Target: Plasmid stabilization protein from an unclassified Roseateles.

Target sequence: MIVRLLREAKADLQSIGDYIARNNPARAESFLAELEAKVESLATMAESFPFARLPNNPDARRRVHGRYGIYYIVDLKAARVDVFRIIHTSRDITRIFNA

Starting antibody Fv, with heavy (HC) and light (LC) chains each numbered sequentially: VH: EVQLVQSGAEVKKPGESLKISCKGSGYDFTEYWIGWVRQMPGKGLEWMGIILPYNSLTRYSPSFQGQVTISADKSISTAYLQWSSLKASDTAMYYCARTVNFDDGRGLDIWGQGTMVTVSS VL: DIQMTQSPSTLSASVGDRVTITCRASQSISDYLAWYQQRPGKAPKLLIYKASNLESGVPSRFSGSGSGTEFTLTISSLQPDDFATYYCQHSDINTLQITFGQGTKVEIK

Modelled complex:
Amino acid sequence: MIVRLLREAKADLQSIGDYIARNNPARAESFLAELEAKVESLATMAESFPFARLPNNPDARRRVHGRYGIYYIVDLKAARVDVFRIIHTSRDITRIFNA
Amino acid sequence: EVQLVQSGAEVKKPGESLKISCKGSGYDFTEYWIGWVRQMPGKGLEWMGIILPYNSLTRYSPSFQGQVTISADKSISTAYLQWSSLKASDTAMYYCARTVNFDDGRGLDIWGQGTMVTVSS
Amino acid sequence: DIQMTQSPSTLSASVGDRVTITCRASQSISDYLAWYQQRPGKAPKLLIYKASNLESGVPSRFSGSGSGTEFTLTISSLQPDDFATYYCQHSDINTLQITFGQGTKVEIK
């Protein structure tokens, strides 16, 4: 399958990297690499992770890395995975996605 | 089954080059760090360095920086450890091992069987 | 750099004994510590991760505890397969450095 980062997910990655880099630039580099590797590997394992149980996105799935959730939807007809958010697991998911 | 399979034992002379391999199977090779660990005869474990095959991001132990080259070819799920000029003191067992991340003491969960390297005249 | 010191370096024990191995970090590492077993002629095997979590397939006689600078690996009732060398290990996420303790050899008494 083809993996696509949607606009907000791209912005999420940048924000994560910037946040970590404030105090640890080397860890920002290594953490982003780990996270990006897990995004790209969804091309072969997209259905291996549980549904995120989001009220407005019943087909969304979540893959966890560290303290972050990778939120994505599988489009089997298009053979595509759309990653739409990457968010810290401490955040209120129902409030974020109900807007 | 998740496995790391290393290349066979090597007998070399000082000054020769060497490249040993570590092939992963049964999992997505690109998302796990591969570390290399030296064990000299009768001695403990020494970390040499790591690589993330996804983008070849590499970090070396200060003791091994400039002494070896760590690389990966993700298209064939293989990591490499390489010397340009072997010394007798390079005689050791060399292991590869994987970890998903450095967080929280997760550790090296799968190890290769080891490659014995003997350097003598 | 963080140094990991194990004690004892060697211990002699009999089948059925309770064995305790300690690992001391030169500064606090929270619970970011793993334990490995290495039998003679074999590759190391992960036993414990994050100080106290038992790796899948490891017998329940193995347990780990500690945080900060002091950690222990306990074998509640030593078995014949447990005569081996044990290593603690820390991964420093800030520097991407891995450090092993010097090892503890458990020998038959």
């Amino acid at each position: 399958m083809i993996v696509r980062l949607l606009r907000e997910a791209k912005a999420d990655l940048q924000s994560i990297g910037d946040y970590i880099a404030r105090n640890n630039p080397a860890r920002a580099e290594s953490f982003l690499a780990e996270l990006e590797a897990k995004v790209e590997s969804l091309a072969t394992m997209a259905e291996s992770f549980p549904f995120a149980r989001l009220p407005n996105n019943p087909d969304a799935r979540r893959r966890v890395h560290g303290r972050y959730g990778i939120y994505y939807i599988v489009d089997l007809k298009a053979a595509r995975v759309d990653v739409f958010r990457i968010i810290h697991t401490s955040r209120d998911i129902t409030r974020i996605f109900n807007a | 089954e998740v496995q790391l399979v290393q290349s066979g034992a090597e007998v070399k002379k000082p000054g020769e080059s060497l490249k040993i391999s570590c092939k992963g199977s049964g999992y997505d090779f690109t998302e796990y760090w591969i570390g290399w660990v030296r064990q000299m005869p009768g001695k403990g474990l020494e970390w040499m360095g790591i690589i993330l095959p996804y983008n070849s991001l590499t970090r070396y132990s200060p003791s091994f920086q400039g002494q070896v080259t760590i690389s990966a070819d993700k298209s064939i799920s293989t990591a490499y450890l390489q010397w340009s000029s072997l010394k007798a003191s390079d005689t050791a067992m060399y292991y590869c091992a994987r970890t998903v991340n450095f967080d929280d003491g997760r550790g090296l969960d799968i190890w290769g069987q080891g490659t014995m390297v003997t350097v003598s005249s | 750099d963080i140094q990991m010191t194990q004690s004892p370096s060697t211990l002699s024990a009999s089948v059925g004994d309770r064995v305790t191995i300690t690992c001391r970090a030169s500064q606090s590492i929270s619970d970011y510590l793993a334990w490995y077993q290495q039998r003679p002629g074999k590759a190391p095997k992960l036993l414990i991760y994050k100080a106290s979590n038992l790796e899948s397939g490891v017998p329940s006689r193995f347990s780990g505890s500690g945080s900060g600078t002091e950690f222990t690996l306990t074998i509640s009732s030593l078995q014949p397969d447990d005569f081996a060398t044990y290593y603690c290990q820390h991964s420093d996420i800030n520097t991407l450095q891995i450090t092993f303790g010097q090892g503890t050899k458990v020998e038959i008494k």

All structures here are computed rather than measured, so read every binding effect as a prediction.

## Candidate 1

Is HC Y54F/L57S a weaker or stronger partner for the target?

Prediction: Much weaker, so the starting design remains the baseline. In CDR-H2, Y54 rests against target E36, A37 and E40, and L57 against E29 and S30. The mutations remove a hydroxyl and a greasy side chain, and the model cannot place the binder reliably.

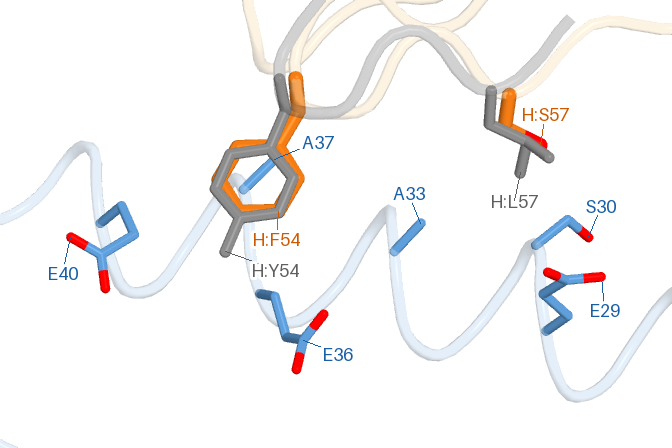
HC Y54F/L57S near target E29, S30, E36, A37 and E40, with old side chains gray, new ones orange and target residues blue. The close-ups each come from a single predicted structure, whose polar contacts are dashed; the discussion ignores those that don't recur across predictions.

## Candidate 2

Does HC L52F/Y54V loosen the binder's hold?

Prediction: Yes, greatly. L52, also in CDR-H2, lies against helical target residues A33 and E34. Phenylalanine adds bulk there, while valine is probably too short to cover what Y54 covers. No dependable complex emerges to separate their effects.

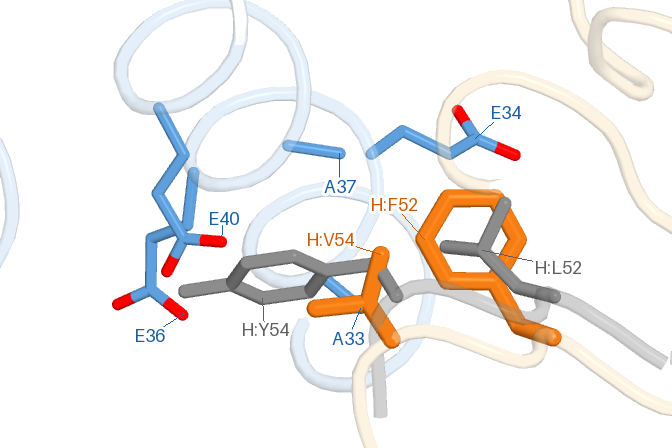
HC L52F/Y54V beside target A33, E34, A37 and E40.

## Candidate 3

Is HC E31D/W33L bad news for binding?

Prediction: Yes, very bad. In CDR-H1, E31 touches target A37, hydrogen-bonds to S41 and forms a salt bridge with R63. HC W33 contacts target S30 and E34, hydrogen-bonding to the latter. Aspartate shortens the acid's reach and leucine lacks the indole NH, so either could explain the uncertain docking.

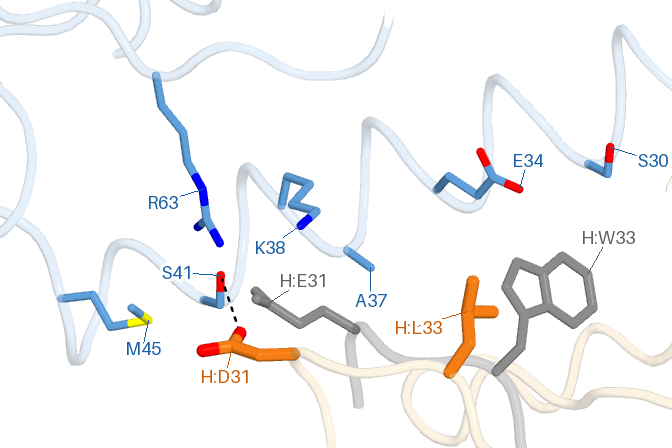
HC E31D/W33L with target S30, E34, S41 and R63.

## Candidate 4

Does HC Y54M with LC N94S make a weaker or stronger partner?

Prediction: Far weaker, with no trustworthy placement. Methionine replaces the flat ring on the target helix with a flexible chain. In CDR-L3, N94 touches and hydrogen-bonds to target loop residue N24, which the shorter serine may struggle to reach.

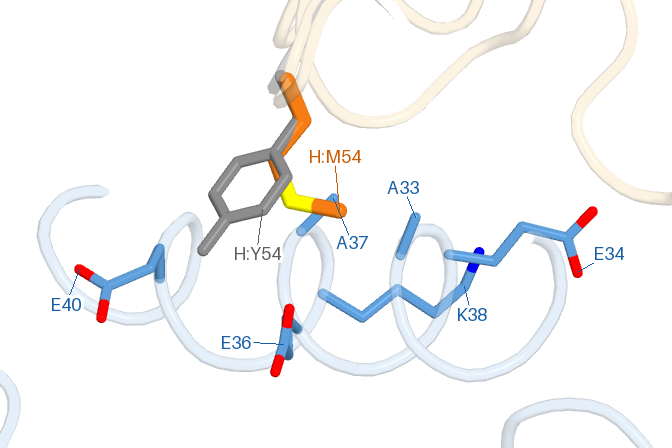
HC Y54M, overlaid on the baseline pose, near target E36, A37 and E40.

## Candidate 5

Does HC V100S with LC L96E reduce the hold on the target?

Prediction: Yes, sharply, and the binding geometry is unresolved. V100 in CDR-H3 only grazes target E34, K38 and H65, whereas L96 in CDR-L3 sits against target S30. Putting a charge in that snug spot may be costly, since glutamate would have to shed water.

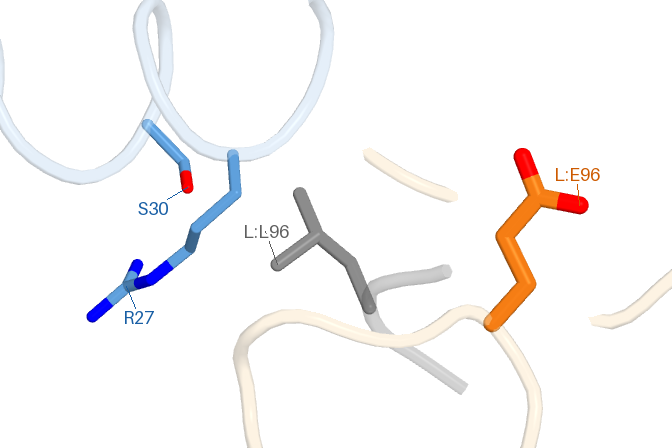
LC L96E, overlaid on the baseline pose, near target R27 and S30.

## Candidate 6

Is HC L52H/L57I bad news for the complex?

Prediction: Yes, severely so. Histidine brings polar atoms to the contact with target A33 and E34, and isoleucine moves a branch closer to the backbone beside target E29 and S30. With no reliable structure, the cause stays open.

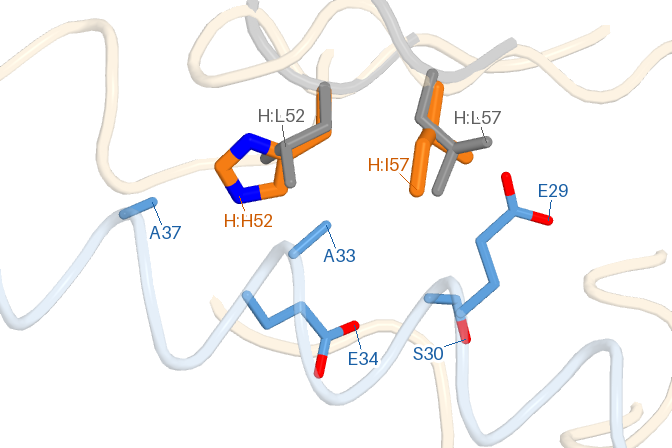
HC L52H/L57I, overlaid on the baseline pose, near target E29, S30, A33 and E34.

## Candidate 7

Is HC L52K/N101Y a weaker or stronger partner?

Prediction: Much weaker. Lysine might pair with target E34, but it also brings a charge to the methyl group of A33. In CDR-H3, tyrosine needs more room than N101, which lies against target strand residue H65. The model settles on no convincing arrangement.

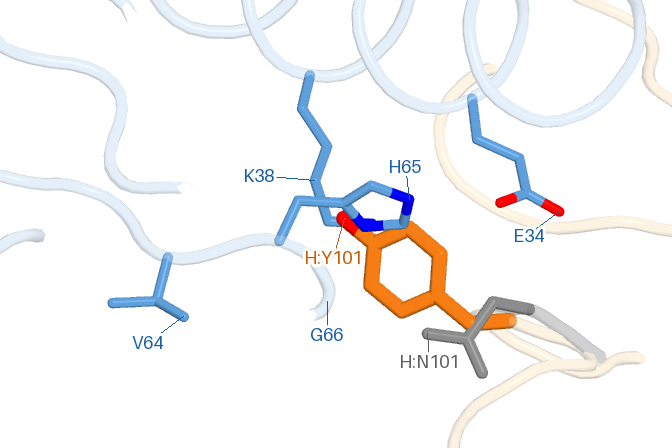
HC N101Y, overlaid on the baseline pose, near target E34, K38 and H65.

## Candidate 8

Does HC L52F/V100S weaken the hold?

Prediction: No, the hold becomes firmer, and this is the new baseline. F52 keeps the contacts with target A33 and E34 and extends to A37, plausibly because a broad ring suits the flat surface that alanines leave on a helix. S100 just brushes target E34.

Elsewhere, HC E31 settles against target S41, HC N101 hydrogen-bonds to R27, and LC N94 adds a backbone hydrogen bond to N24. Both mutations appear in earlier losing pairs, so a poor pair need not condemn each member.

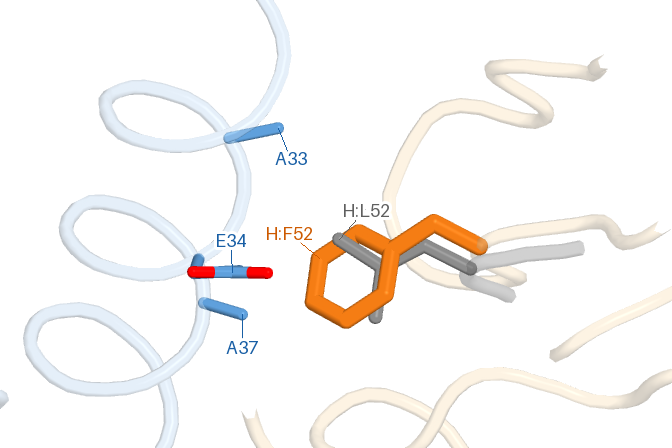
HC L52F against target A33, E34 and A37.

## Candidate 9

Is HC E31D with LC N94D bad news for binding?

Prediction: Yes, it is a setback. D31 retains the bonds to target S41 and R63 but leans on K38 instead of S41, which HC D28 now touches. LC D94 keeps one hydrogen bond to target N24 while losing the backbone bond and the close fit. That thinner contact may account for some of the decline.

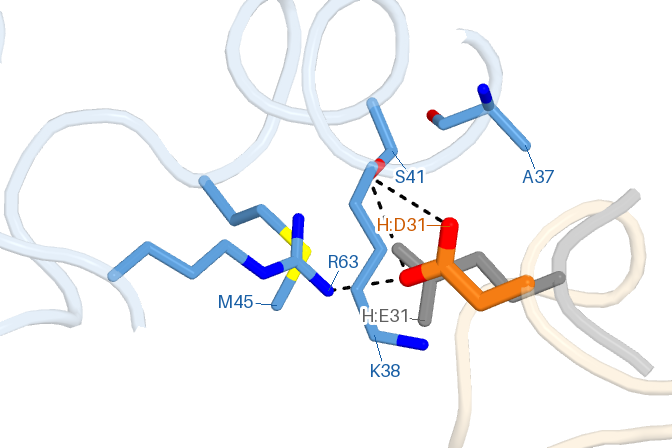
HC E31D among target K38, S41 and R63.

## Candidate 10

Is HC N101K with LC I93W a weaker or stronger partner?

Prediction: Far weaker. K101 still touches target H65 but loses the hydrogen bond to R27, which lysine cannot accept. In CDR-L3, W93 lies against target R27, which I93 only skims. The binder shifts, and LC N94 loses its backbone bond to target N24, so the added surface seemingly comes at the expense of the overall fit.

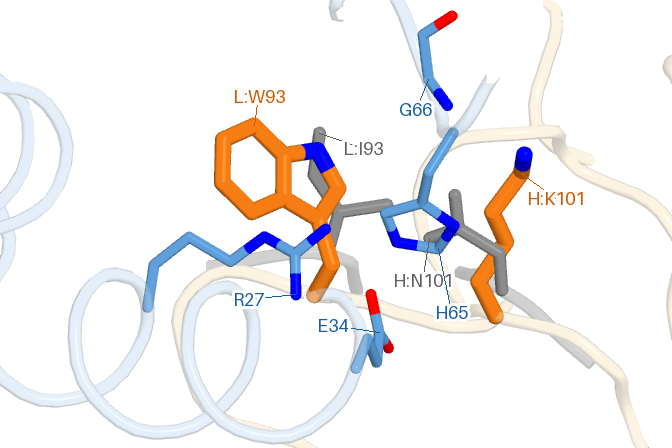
HC N101K and LC I93W near target R27 and H65.

## Candidate 11

Does HC E31D/F52L loosen the grip?

Prediction: Yes, by a large margin. D31 again keeps its bonds to target S41 and R63, now touching A37 and K38. L52 contacts target A33 and E34 but no longer reaches A37. The drop exceeds that of candidate 9, which shares E31D, suggesting that the F52 ring matters without isolating it.

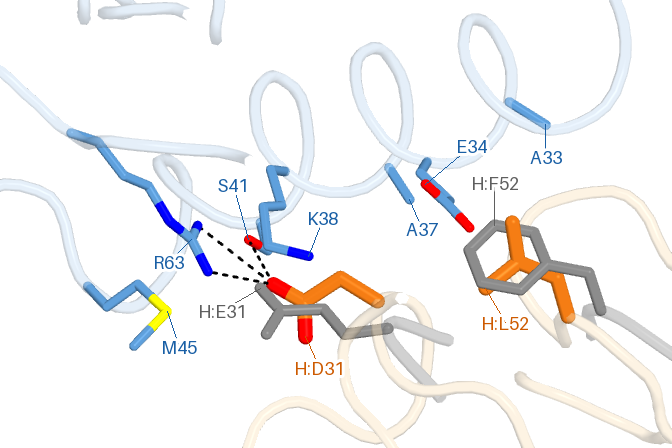
HC E31D/F52L with target A33, E34, A37, S41 and R63.

## Candidate 12

Is HC R59Q/S100T bad news for the binder?

Prediction: Yes, very bad. R59 in CDR-H2 forms a salt bridge with target E29, which neutral glutamine cannot reproduce. Threonine adds a methyl group where S100 brushes target E34. The binder docks differently, and neither new residue keeps a lasting contact.

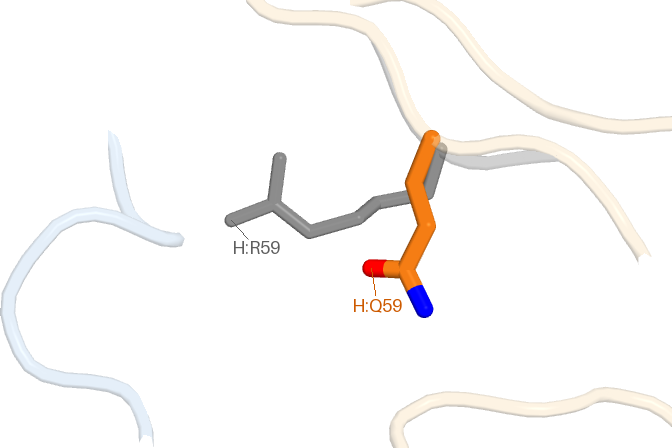
HC R59Q, with the old binder overlaid on the new pose and no target residue close enough to draw.

## Candidate 13

Is HC D28Y/L57F a weaker or stronger partner?

Prediction: Weaker. In CDR-H1, Y28 reaches target M45, whereas D28 only grazes S41. F57 touches target E29 and S30 as leucine does, and HC Y54 gains contact with A33. However, the HC R59 salt bridge to target E29 disappears and LC N94 fits less closely against N24. The extra bulk may unsettle neighboring contacts.

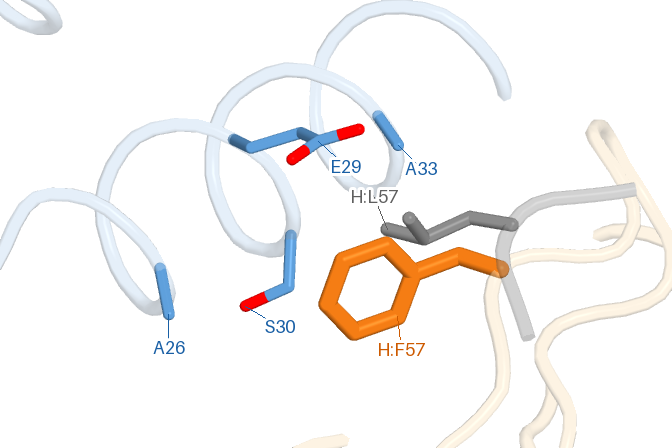
HC L57F near target A26, E29, S30 and A33.

## Candidate 14

Does HC E31P/L57A reduce the hold?

Prediction: No, it tightens, and the candidate becomes the baseline. P31 gives up the bonds to target S41 and R63 and nestles against A37 and K38. HC D28 takes over the R63 salt bridge and touches M45, while LC L96 meets target R27.

A57 has no persistent contact. Also gone are the HC R59 bridge to target E29, the HC W33 contact with S30 and the HC N101 bond to R27. Proline may stiffen CDR-H1 in a useful shape, though its effect cannot be separated from that of alanine.

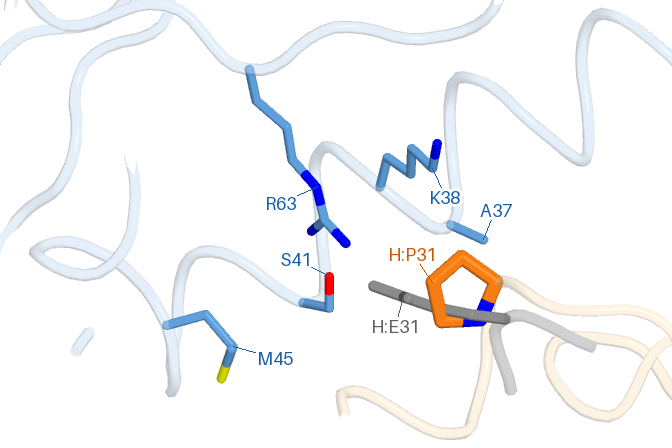
HC E31P beside target A37, K38, S41 and R63.

## Candidate 15

Is HC Y54H/R59I bad news for binding?

Prediction: Yes, very bad. The smaller H54 ring retains target A37 and E40 but loses E36. R59 by now only skims target S30, and I59 makes no regular contact. Reduced coverage of the helix is a plausible cause, although these modest changes hardly explain so large a drop.

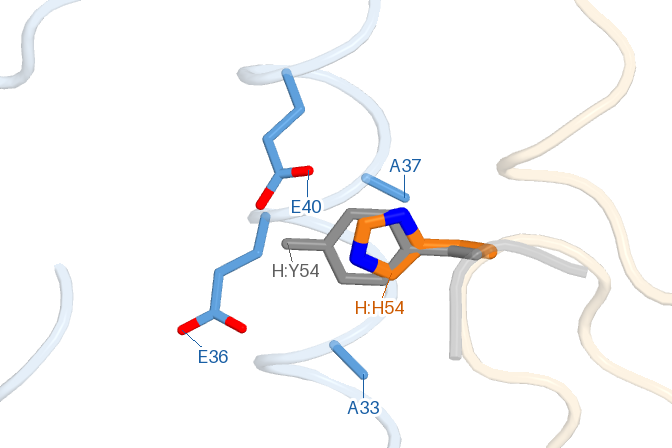
HC Y54H near target E36, A37 and E40.

## Candidate 16

Is HC Y54R/D103S a weaker or stronger partner?

Prediction: Much weaker, with no credible docking. Arginine could complement target E36 and E40 but sacrifices the aromatic ring. In CDR-H3, serine relieves the like-charge approach of D103 to target E34, yet cannot keep its salt bridge with R27 and may lose its contact with F31.

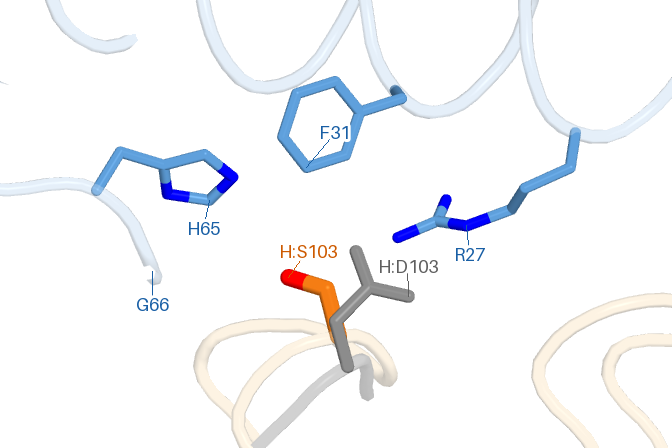
HC D103S, overlaid on the baseline pose, near target R27, F31 and H65.

## What the predictions favor

The best design is candidate 14, carrying HC E31P/L52F/L57A/V100S. It is predicted to bind far better than the start, with a confidently modeled interface.

Final sequence: VH: EVQLVQSGAEVKKPGESLKISCKGSGYDFTPYWIGWVRQMPGKGLEWMGIIFPYNSATRYSPSFQGQVTISADKSISTAYLQWSSLKASDTAMYYCARTSNFDDGRGLDIWGQGTMVTVSS VL: DIQMTQSPSTLSASVGDRVTITCRASQSISDYLAWYQQRPGKAPKLLIYKASNLESGVPSRFSGSGSGTEFTLTISSLQPDDFATYYCQHSDINTLQITFGQGTKVEIK

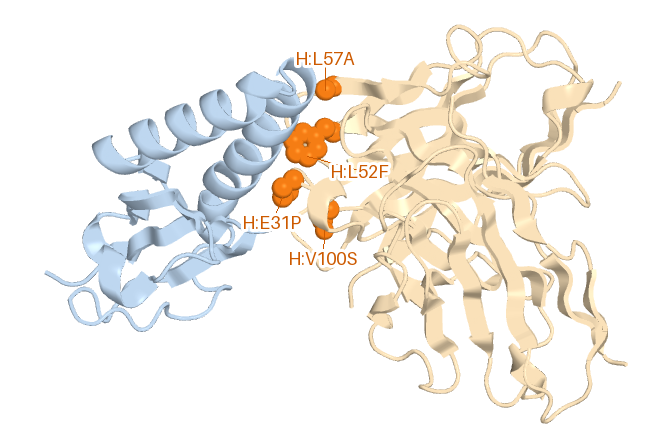
The final complex, with the target pale blue, the binder pale orange and the side chains changed from the start as orange spheres.

The predictions favor aromatic cover for the target's helical face: HC F52 over A33, E34 and A37, HC Y54 over E36, A37 and E40, and HC W33 donating a hydrogen bond to E34. Compact HC P31 suits target A37 and K38.

Around this core, they favor acids facing arginines, with HC D28 at target R63, S41 and M45, and HC D103 at target R27 and F31. LC N94 supplies an amide for target N24, while LC L96 and the backbone of LC I93 also engage R27. Small residues are accommodated at HC 57 and 100, and the bridge to target E29 is dispensable in this design. Like charges remain close between HC D103 and target E34, and between LC K50 and target R67.

The predictions discourage replacing HC Y54, since every candidate that does so fares far worse. They also caution against polar residues at HC 52, aspartate at HC 31, bulk at HC 101, charge at LC 96, and replacing HC W33, R59 or D103 or LC N94. All mutations are tested in pairs, so each of these single-position lessons is an inference.